# Reading a minibinder's interface with an archaeal FAD-binding domain

The binder covers a surface of strands, loops and a little helix, including the C-terminal strand, on an archaeal FAD-binding FR-type domain-containing protein. Structures and binding changes alike are computational predictions, not measurements.

Target sequence: MLMNKPFTVIKIIQETSNVRTLQFKLNEPLEFKPGQFIMIGKDLNIKGETKKIKRAFSISSQPSDKDYVEITVKKEDKGLFTPVIFEQKENDSLEVSGPFGQFIYKDNLLNDYENIFLIAGGTGIAPLRSMYNHILTNKIKLNISLLYSTKTPEQIIYRKELETLKEAHENFKPTVTITKPEESKEPWDKKKGRISKDLINENLNNLEKTVFFICGPPEMVESTVTFLKELNATNEQIKVEKW

Starting binder, 68 residues: MSIIEQEGNVFLKTAGEIDELAIYAENKDFEAARKFARKFLRRNPGYELKSKPRQEGEVVKVYLRKKR

Co-folded model of the target and the binder:
Amino acid sequence: MLMNKPFTVIKIIQETSNVRTLQFKLNEPLEFKPGQFIMIGKDLNIKGETKKIKRAFSISSQPSDKDYVEITVKKEDKGLFTPVIFEQKENDSLEVSGPFGQFIYKDNLLNDYENIFLIAGGTGIAPLRSMYNHILTNKIKLNISLLYSTKTPEQIIYRKELETLKEAHENFKPTVTITKPEESKEPWDKKKGRISKDLINENLNNLEKTVFFICGPPEMVESTVTFLKELNATNEQIKVEKW
Amino acid sequence: MSIIEQEGNVFLKTAGEIDELAIYAENKDFEAARKFARKFLRRNPGYELKSKPRQEGEVVKVYLRKKR
């Protein structure tokens, strides 16, 4: 476990108009499980005092990426910290602590499950990307369903990557649902609306052999858990992280 | 940013399981962890300790769960 270690930004990827992926150089491998988060820290001058401000960000890269670790960050214009993240450039440093968290993929899931069902709202896709890339890269014998809700097609994080992975892997089945298609310049002919019990059920195969990982806004997570319980999923089958 | 509460070197997050939370106290700070947990439990009587504070590396962890 690392505590307040400087990491260098080596790449910045603009995912959407207000979402970026920061890639940090690893001089030695970071041991983490898919779904864990790191704390990003920086000393800021607040009301005349230097204070270390830290915030949690899911690791969006997979453990097999030995040379870097990534986080995916949405800018909150009125926030204390994410505007500072968006001011970073290649070769800048931020302090990193971690990994932390128990919202994790473990290989022992294969003892009980054949299917992993990932359910994301907004930037909640970040830890789930770590999971599906880990599974696909290591050819783990799980069928992956991803149900990803966002407001507009322009706000789909990792959009090209999702399309490429869908074409490359028969066991990866992403479904994006758009909740505000009227706010988009791009027409959207595919799924529309919030995550619903019907939409979950349409993408569900053999409930009893499925584990669910849900990450996103608290309201989306809470409603999704309600739907899953109405579909007779047990608490053991449901893992959650609220953003 | 999904930290539920933060005070000094202590932060609270969801813990992966439904109805569970985790407190992390940096700098091996058992007293800060216990203080934060007691304060949280007074404000949230529907929760209880799942475990005693334990050190893992440079942090102290405390798990909380909703009462059944």
């Amino acid at each position: 476990m690392l505590m307040n270690k400087p990491f260098t930004v080596i790449k910045i990827i603009q995912e959407t108009s207000n979402v970026r992926t920061l890639q940090f150089k690893l001089n030695e491998p970071l041991e983490f499980k898919p779904g864990q988060f790191i704390m990003i820290g920086k000393d800021l001058n607040i009301k005349g005092e230097t204070k270390k401000i830290k915030r949690a960000f899911s690791i969006s890269s997979q453990p097999s990426d030995k040379d870097y670790v990534e986080i995916t960050v949405k800018k909150e214009d009125k926030g204390l910290f994410t505007p500072v993240i968006f001011e970073q450039k290649e070769n800048d440093s931020l302090e990193v602590s971690g990994p932390f968290g128990q919202f994790i993929y473990k290989d022992n899931l294969l003892n009980d499950y054949e299917n992993i069902f990932l359910i994301a709202g907004g930037t909640g896709i970040a830890p789930l990307r770590s999971m599906y890339n880990h599974i696909l890269t290591n050819k783990i014998k799980l069928n992956i369903s991803l149900l990803y809700s966002t407001k507009t097609p322009e706000q789909i994080i990792y959009r090209k990557e999702l399309e490429t992975l869908k074409e490359a892997h028969e066991n990866f089945k992403p479904t994006v649902t758009i909740t505000k298609p009227e706010e988009s310049k791009e027409p959207w002919d595919k799924k529309k609306g919030r995550i619903s019990k019907d939409l979950i059920n349409e993408n569900l195969n053999n409930l009893e052999k499925t584990v669910f990982f849900i990450c996103g806004p608290p309201e989306m997570v809470e409603s999704t858990v309600t739907f899953l319980k109405e579909l007779n999923a047990t608490n053991e089958q449901i893992k959650v992280e609220k953003w | 940013m999904s930290i539920i509460e933060q005070e000094g070197n202590v932060f609270l997050k969801t813990a992966g399981e439904i109805d569970e939370l985790a407190i992390y106290a940096e700098n091996k700070d058992f007293e800060a962890a216990r203080k934060f947990a007691r304060k949280f439990l007074r404000r949230n009587p529907g929760y209880e300790l799942k475990s005693k504070p334990r050190q893992e590396g440079e942090v102290v962890k405390v798990y909380l769960r909703k009462k059944r």

Each round makes substitutions in the parent, the best design so far, and is compared with it.

## The face around target Phe37 and Phe100

Q: What do Phe11Tyr and Tyr24Phe do in round 1?

A: The design scores far below the parent. In the parent, these binder strand residues both touch target Phe100, with Phe11 also reaching Phe37 and Met39, and Tyr24 hydrogen-bonding to the Gly101 backbone. The variant cannot be placed reliably, so its contacts offer no explanation.

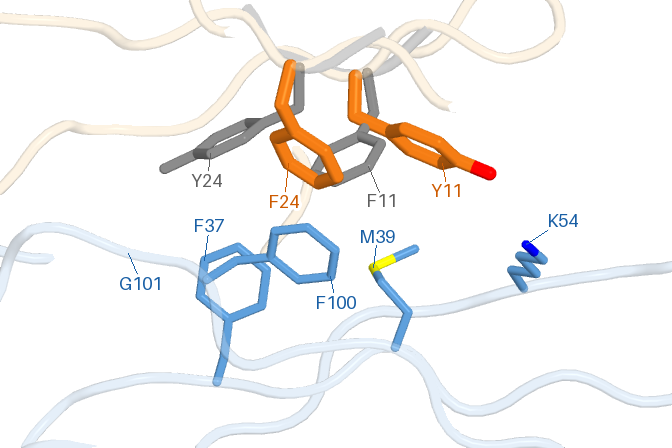
Phe11Tyr and Tyr24Phe near target Phe37, Met39, Phe100 and Gly101, with old side chains gray, new ones orange and target residues blue. In every panel, a dashed line is a polar contact in that particular model; the text follows the consensus of the predictions, so the two can differ.

Q: How does Ile3Leu fare in round 2?

A: It scores above the parent and is carried forward. This binder loop residue keeps its contacts with target Met39 and Ala56 but leaves Arg55. Leucine's branching may suit the nonpolar patch better, though no added contact explains the gain.

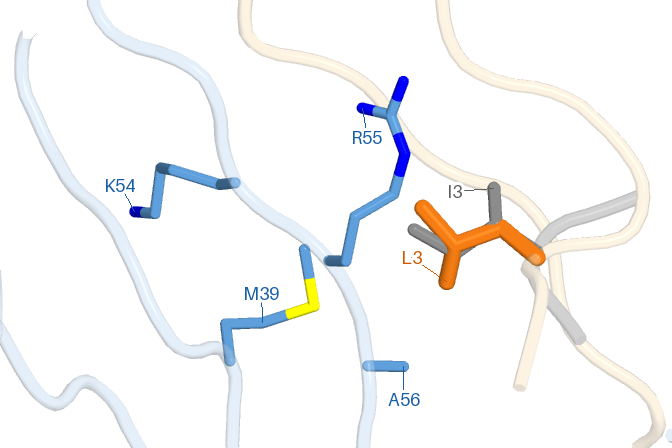
Ile3Leu beside target Met39, Arg55 and Ala56.

Q: What follows from Thr14Tyr and Val59Leu in round 3?

A: Together they score far below the parent. Binder strand residue 14 still touches target Lys242 but loses hydrogen bonds to its backbone and to Glu241. Leu59 keeps valine's contacts with target Met1 and Phe100, so the lost bonds are the likelier, unproven, cause.

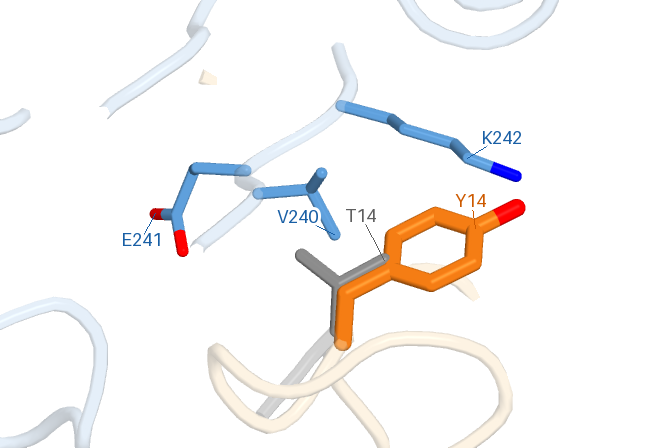
Thr14Tyr beside target Glu241 and Lys242.

Q: What about Tyr24Phe alone, in round 4?

A: The score falls far below the parent's. The binder's ring still meets target Phe100 and adds Phe37, but without a hydroxyl it cannot bond to the Gly101 backbone. That bond appears to outweigh the extra nonpolar contact.

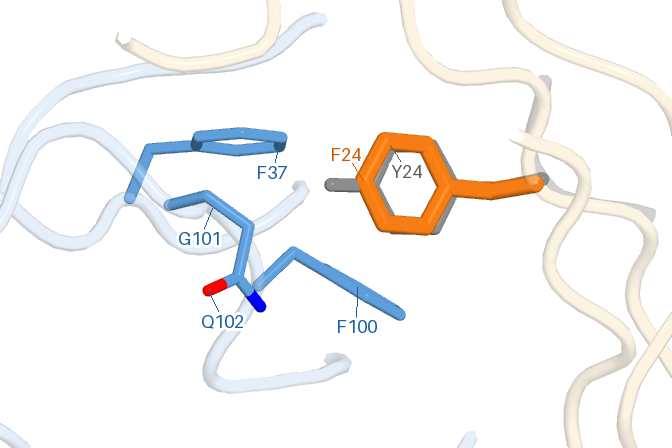
Tyr24Phe among target Phe37, Phe100 and Gly101.

## The target's C-terminal stretch and its neighbors

Q: Where do Lys13Gln and Glu17Lys leave the design in round 5?

A: It scores above the parent and replaces it. Binder strand residue 13 keeps target Phe37 but gives up Trp243, a salt bridge to Glu241 and a hydrogen bond to the Lys242 backbone. Loop residue 17 loses its salt bridge to target Lys239. Binder Leu3 gains target Phe37, while binder Thr14 loses its Glu241 bond. These changes do not readily explain the gain, although exposed salt bridges often contribute little.

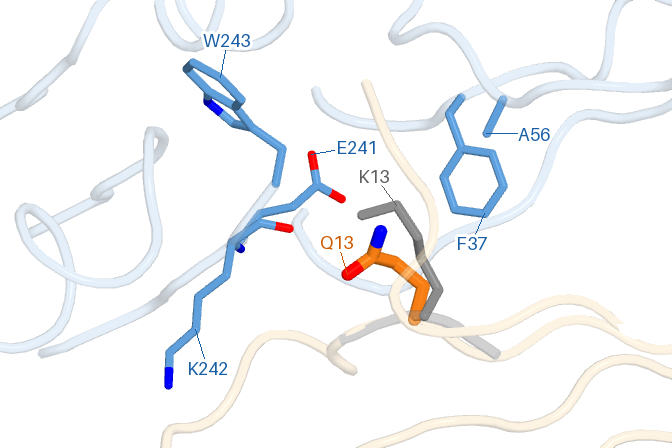
Lys13Gln near target Phe37, Glu241, Lys242 and Trp243.

Q: Round 6 brings Met1Tyr and Gln6Asn; how do they compare?

A: They score far below the parent. The binder's first residue keeps its backbone bond to target Ala56 and its Trp243 contact, but trades Ser58 and Glu241 for Thr123. On the first strand, Asn6 loses glutamine's hydrogen bond to the target's Lys54 backbone, perhaps because it is shorter. Either substitution could be responsible.

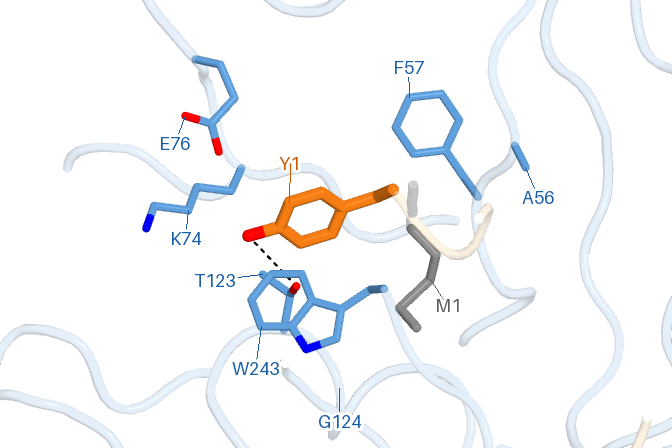
Met1Tyr near target Ala56, Thr123 and Trp243.

Q: How does round 7 go, with Thr14Asp and Ile18Ser?

A: This pair scores far below the parent. Binder Asp14 hydrogen-bonds to the target's Lys242 backbone but brings a negative charge beside Glu241. Binder loop residue 18, which nestled against target Val225, Asn235, Ile238 and Val240, retains only Val240. Both charge repulsion and lost hydrophobic packing are plausible costs.

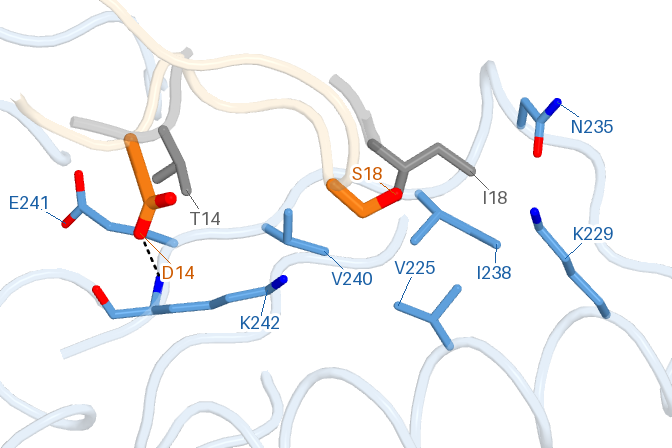
Thr14Asp and Ile18Ser near target Val225, Ile238, Val240, Glu241 and Lys242.

Q: What does Ile18Met do in round 8?

A: Methionine scores below the parent. It keeps target Val225 but exchanges Asn235, Ile238 and Val240 for the charged Glu222 and Lys242. A long, flexible side chain seems to fit this site less well than compact isoleucine.

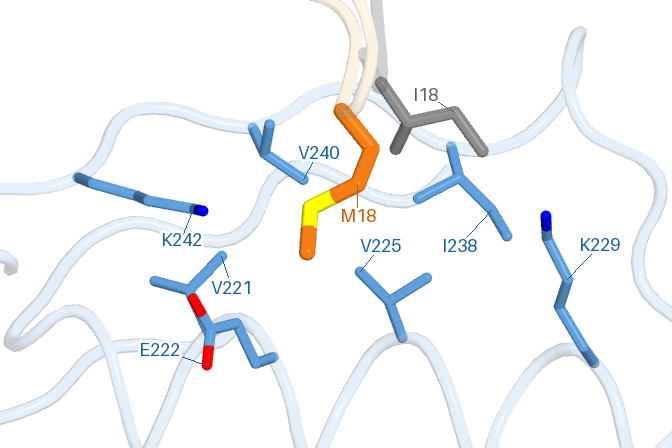
Ile18Met near target Glu222, Val225, Ile238, Val240 and Lys242.

Q: And Thr14Val, in round 9?

A: It scores far below the parent. Valine still touches target Lys242 and adds Val240. Since it has nearly threonine's shape, the missing hydroxyl probably matters. That group bonds to the target's Lys242 backbone in some models, though not in this parent's.

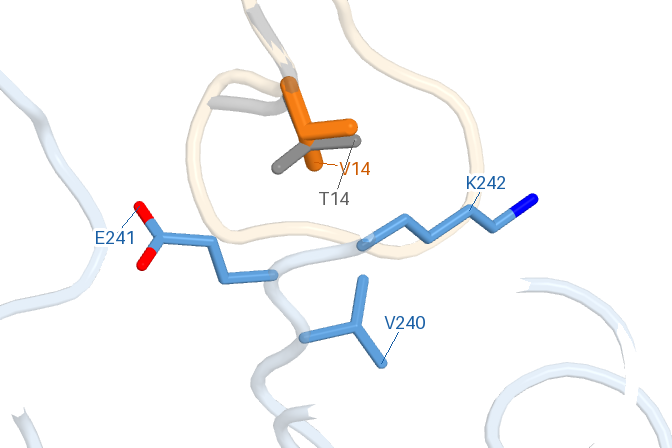
Thr14Val beside target Val240, Glu241 and Lys242.

Q: What comes of Leu3Phe and Thr14Gln in round 10?

A: The variant scores far below the parent. Binder Phe3 keeps leucine's partners, target Phe37, Met39 and Ala56, while Gln14 only grazes Glu241 and Lys242. Binder Gln6, Phe11 and Gln13 also lose contacts, despite a new salt bridge from binder Lys17 to target Glu236. The larger side chains may shift the binder.

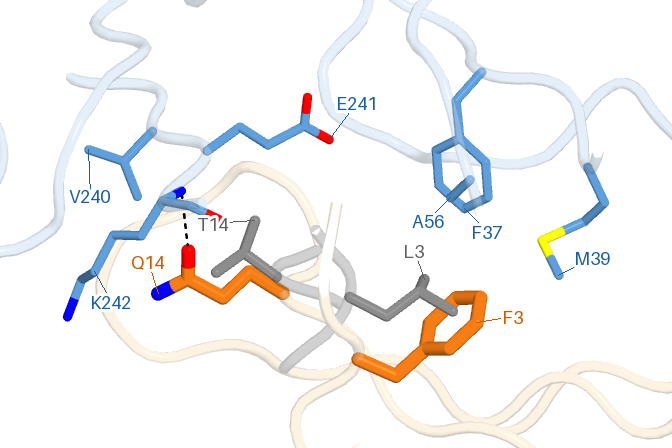
Leu3Phe and Thr14Gln near target Phe37, Met39, Ala56, Glu241 and Lys242.

## Around the target's Phe100 to Gln102 loop

Q: How do Gln13Tyr and Tyr24Glu perform in round 11?

A: Their score is far below the parent's. Binder Tyr13 keeps target Phe37 and adds Gly101, but Glu24 loses the Gly101 backbone bond and puts a charge against Phe100. Binder Leu3 also leaves its nonpolar patch, suggesting a wider disturbance.

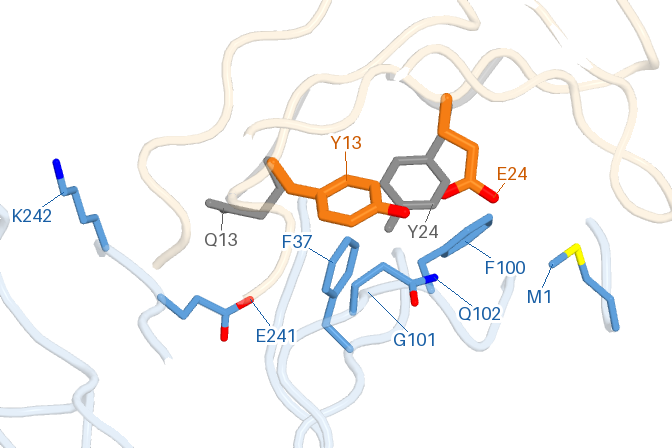
Gln13Tyr and Tyr24Glu near target Phe37, Phe100 and Gly101.

Q: What is the effect of Ala22Val and Tyr63Phe in round 12?

A: The design scores above the parent, and both strand substitutions are kept. Binder Val22 brushes target Gln102, where alanine had no steady contact. Phe63 stays against Gln102 without tyrosine's hydrogen bond. Binder Ala15 now meets Gln102 too, while binder Gln13 leaves target Phe37. Closer nonpolar packing around Gln102 may help, but neither substitution can be credited alone.

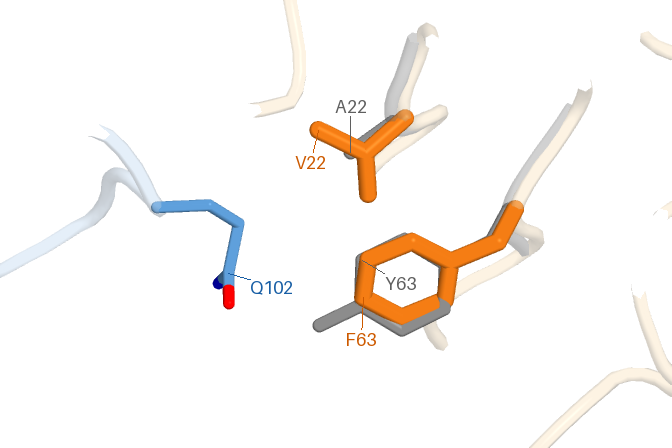
Ala22Val and Tyr63Phe around target Gln102.

Q: What happens with Ala15Ser and Ile18Leu in round 13?

A: These loop substitutions score below the parent. Binder Ser15 only skims target Gln102, which alanine rested against, while Leu18 keeps all of isoleucine's partners. Added polarity at 15 or altered shape at 18 could account for the drop.

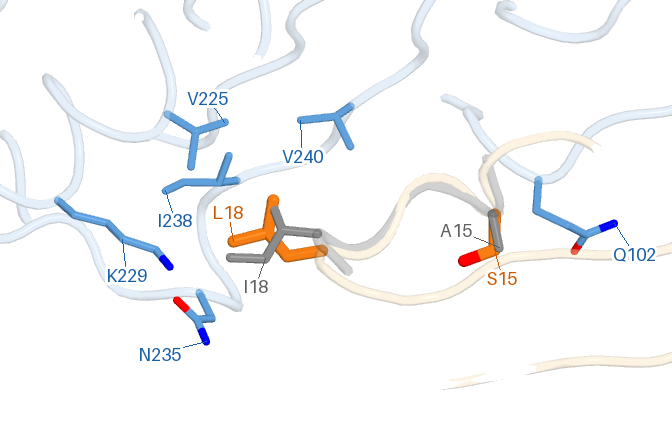
Ala15Ser and Ile18Leu near target Gln102, Val225, Ile238 and Val240.

Q: Where does round 14 land, with Phe11Ile and Lys17Glu?

A: It scores below the parent. Binder Ile11 still touches target Phe37, Met39 and Phe100, and Glu17 restores the salt bridge to target Lys239. The contacts leave the loss unexplained, though isoleucine may fill this aromatic patch less fully.

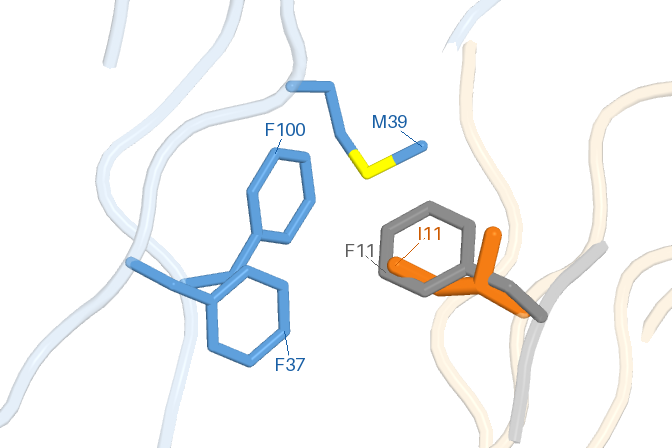
Phe11Ile against target Phe37, Met39 and Phe100.

Q: How do Tyr24Ser and Val59Ile fare in round 15?

A: The pair scores far below the parent. Binder Ser24 has a hydroxyl but apparently lacks the reach, making no steady target contact. Ile59 keeps target Phe100 but loses target Met1, and binder Phe11 and Ala15 also shed contacts.

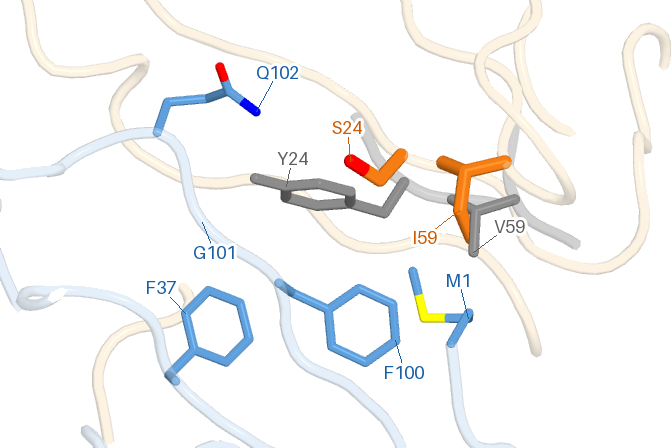
Tyr24Ser and Val59Ile near target Met1, Phe100 and Gly101.

Q: What do Phe11Gln and Glu58Asp yield in round 16?

A: The result scores far below the parent. Binder Gln11 retains only target Met39, and Asp58, in a loop, loses target Met3. Binder Leu3 and Thr14 lose contacts too. A polar amide probably suits the target's Phe37 and Phe100 poorly, though its effect is not isolated.

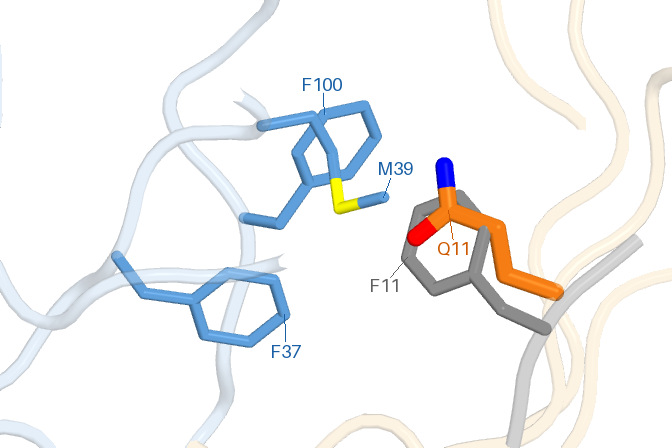
Phe11Gln beside target Phe37, Met39 and Phe100.

## The whole interface

The best design comes from round 12 and carries Ile3Leu, Lys13Gln, Glu17Lys, Ala22Val and Tyr63Phe. It scores far above the start, with a confidently predicted interface.

Final sequence: MSLIEQEGNVFLQTAGKIDELVIYAENKDFEAARKFARKFLRRNPGYELKSKPRQEGEVVKVFLRKKR

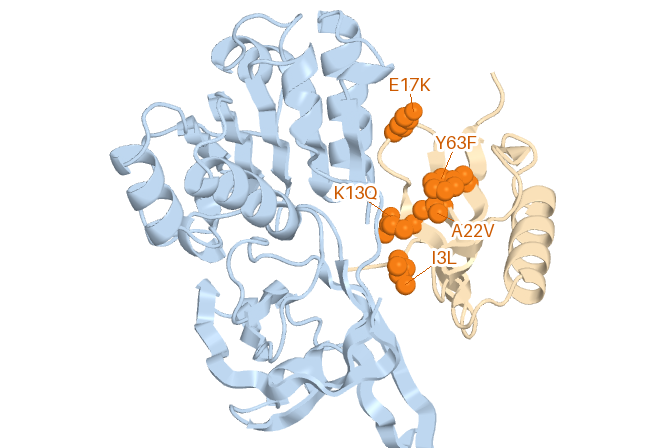
The final complex, with the target pale blue, the binder pale orange and side chains that differ from the start as orange spheres.

Q: What does this target want from a binder?

A: The predictions favor hydrophobic packing combined with hydrogen bonds to the target's backbone. Binder Leu3 and Phe11 cover target Phe37 and Met39, while compact, branched Ile18 fits against Val225, Ile238 and Val240. Binder Tyr24 supplies a ring for target Phe100 and a hydroxyl for Gly101, and Thr14 offers a small hydroxyl-bearing side chain to the Lys242 backbone. Binder Gln6 and Gly16 add bonds to the backbones of target Lys54 and Val240. With less certainty, the predictions favor nonpolar binder residues at 15, 22 and 63 around target Gln102.

They argue against removing the hydroxyl at binder position 14 or 24, against methionine at 18 and, from paired substitutions only, against polar residues at 11 or 18. Salt bridges to target Lys239 and Glu241 appear dispensable.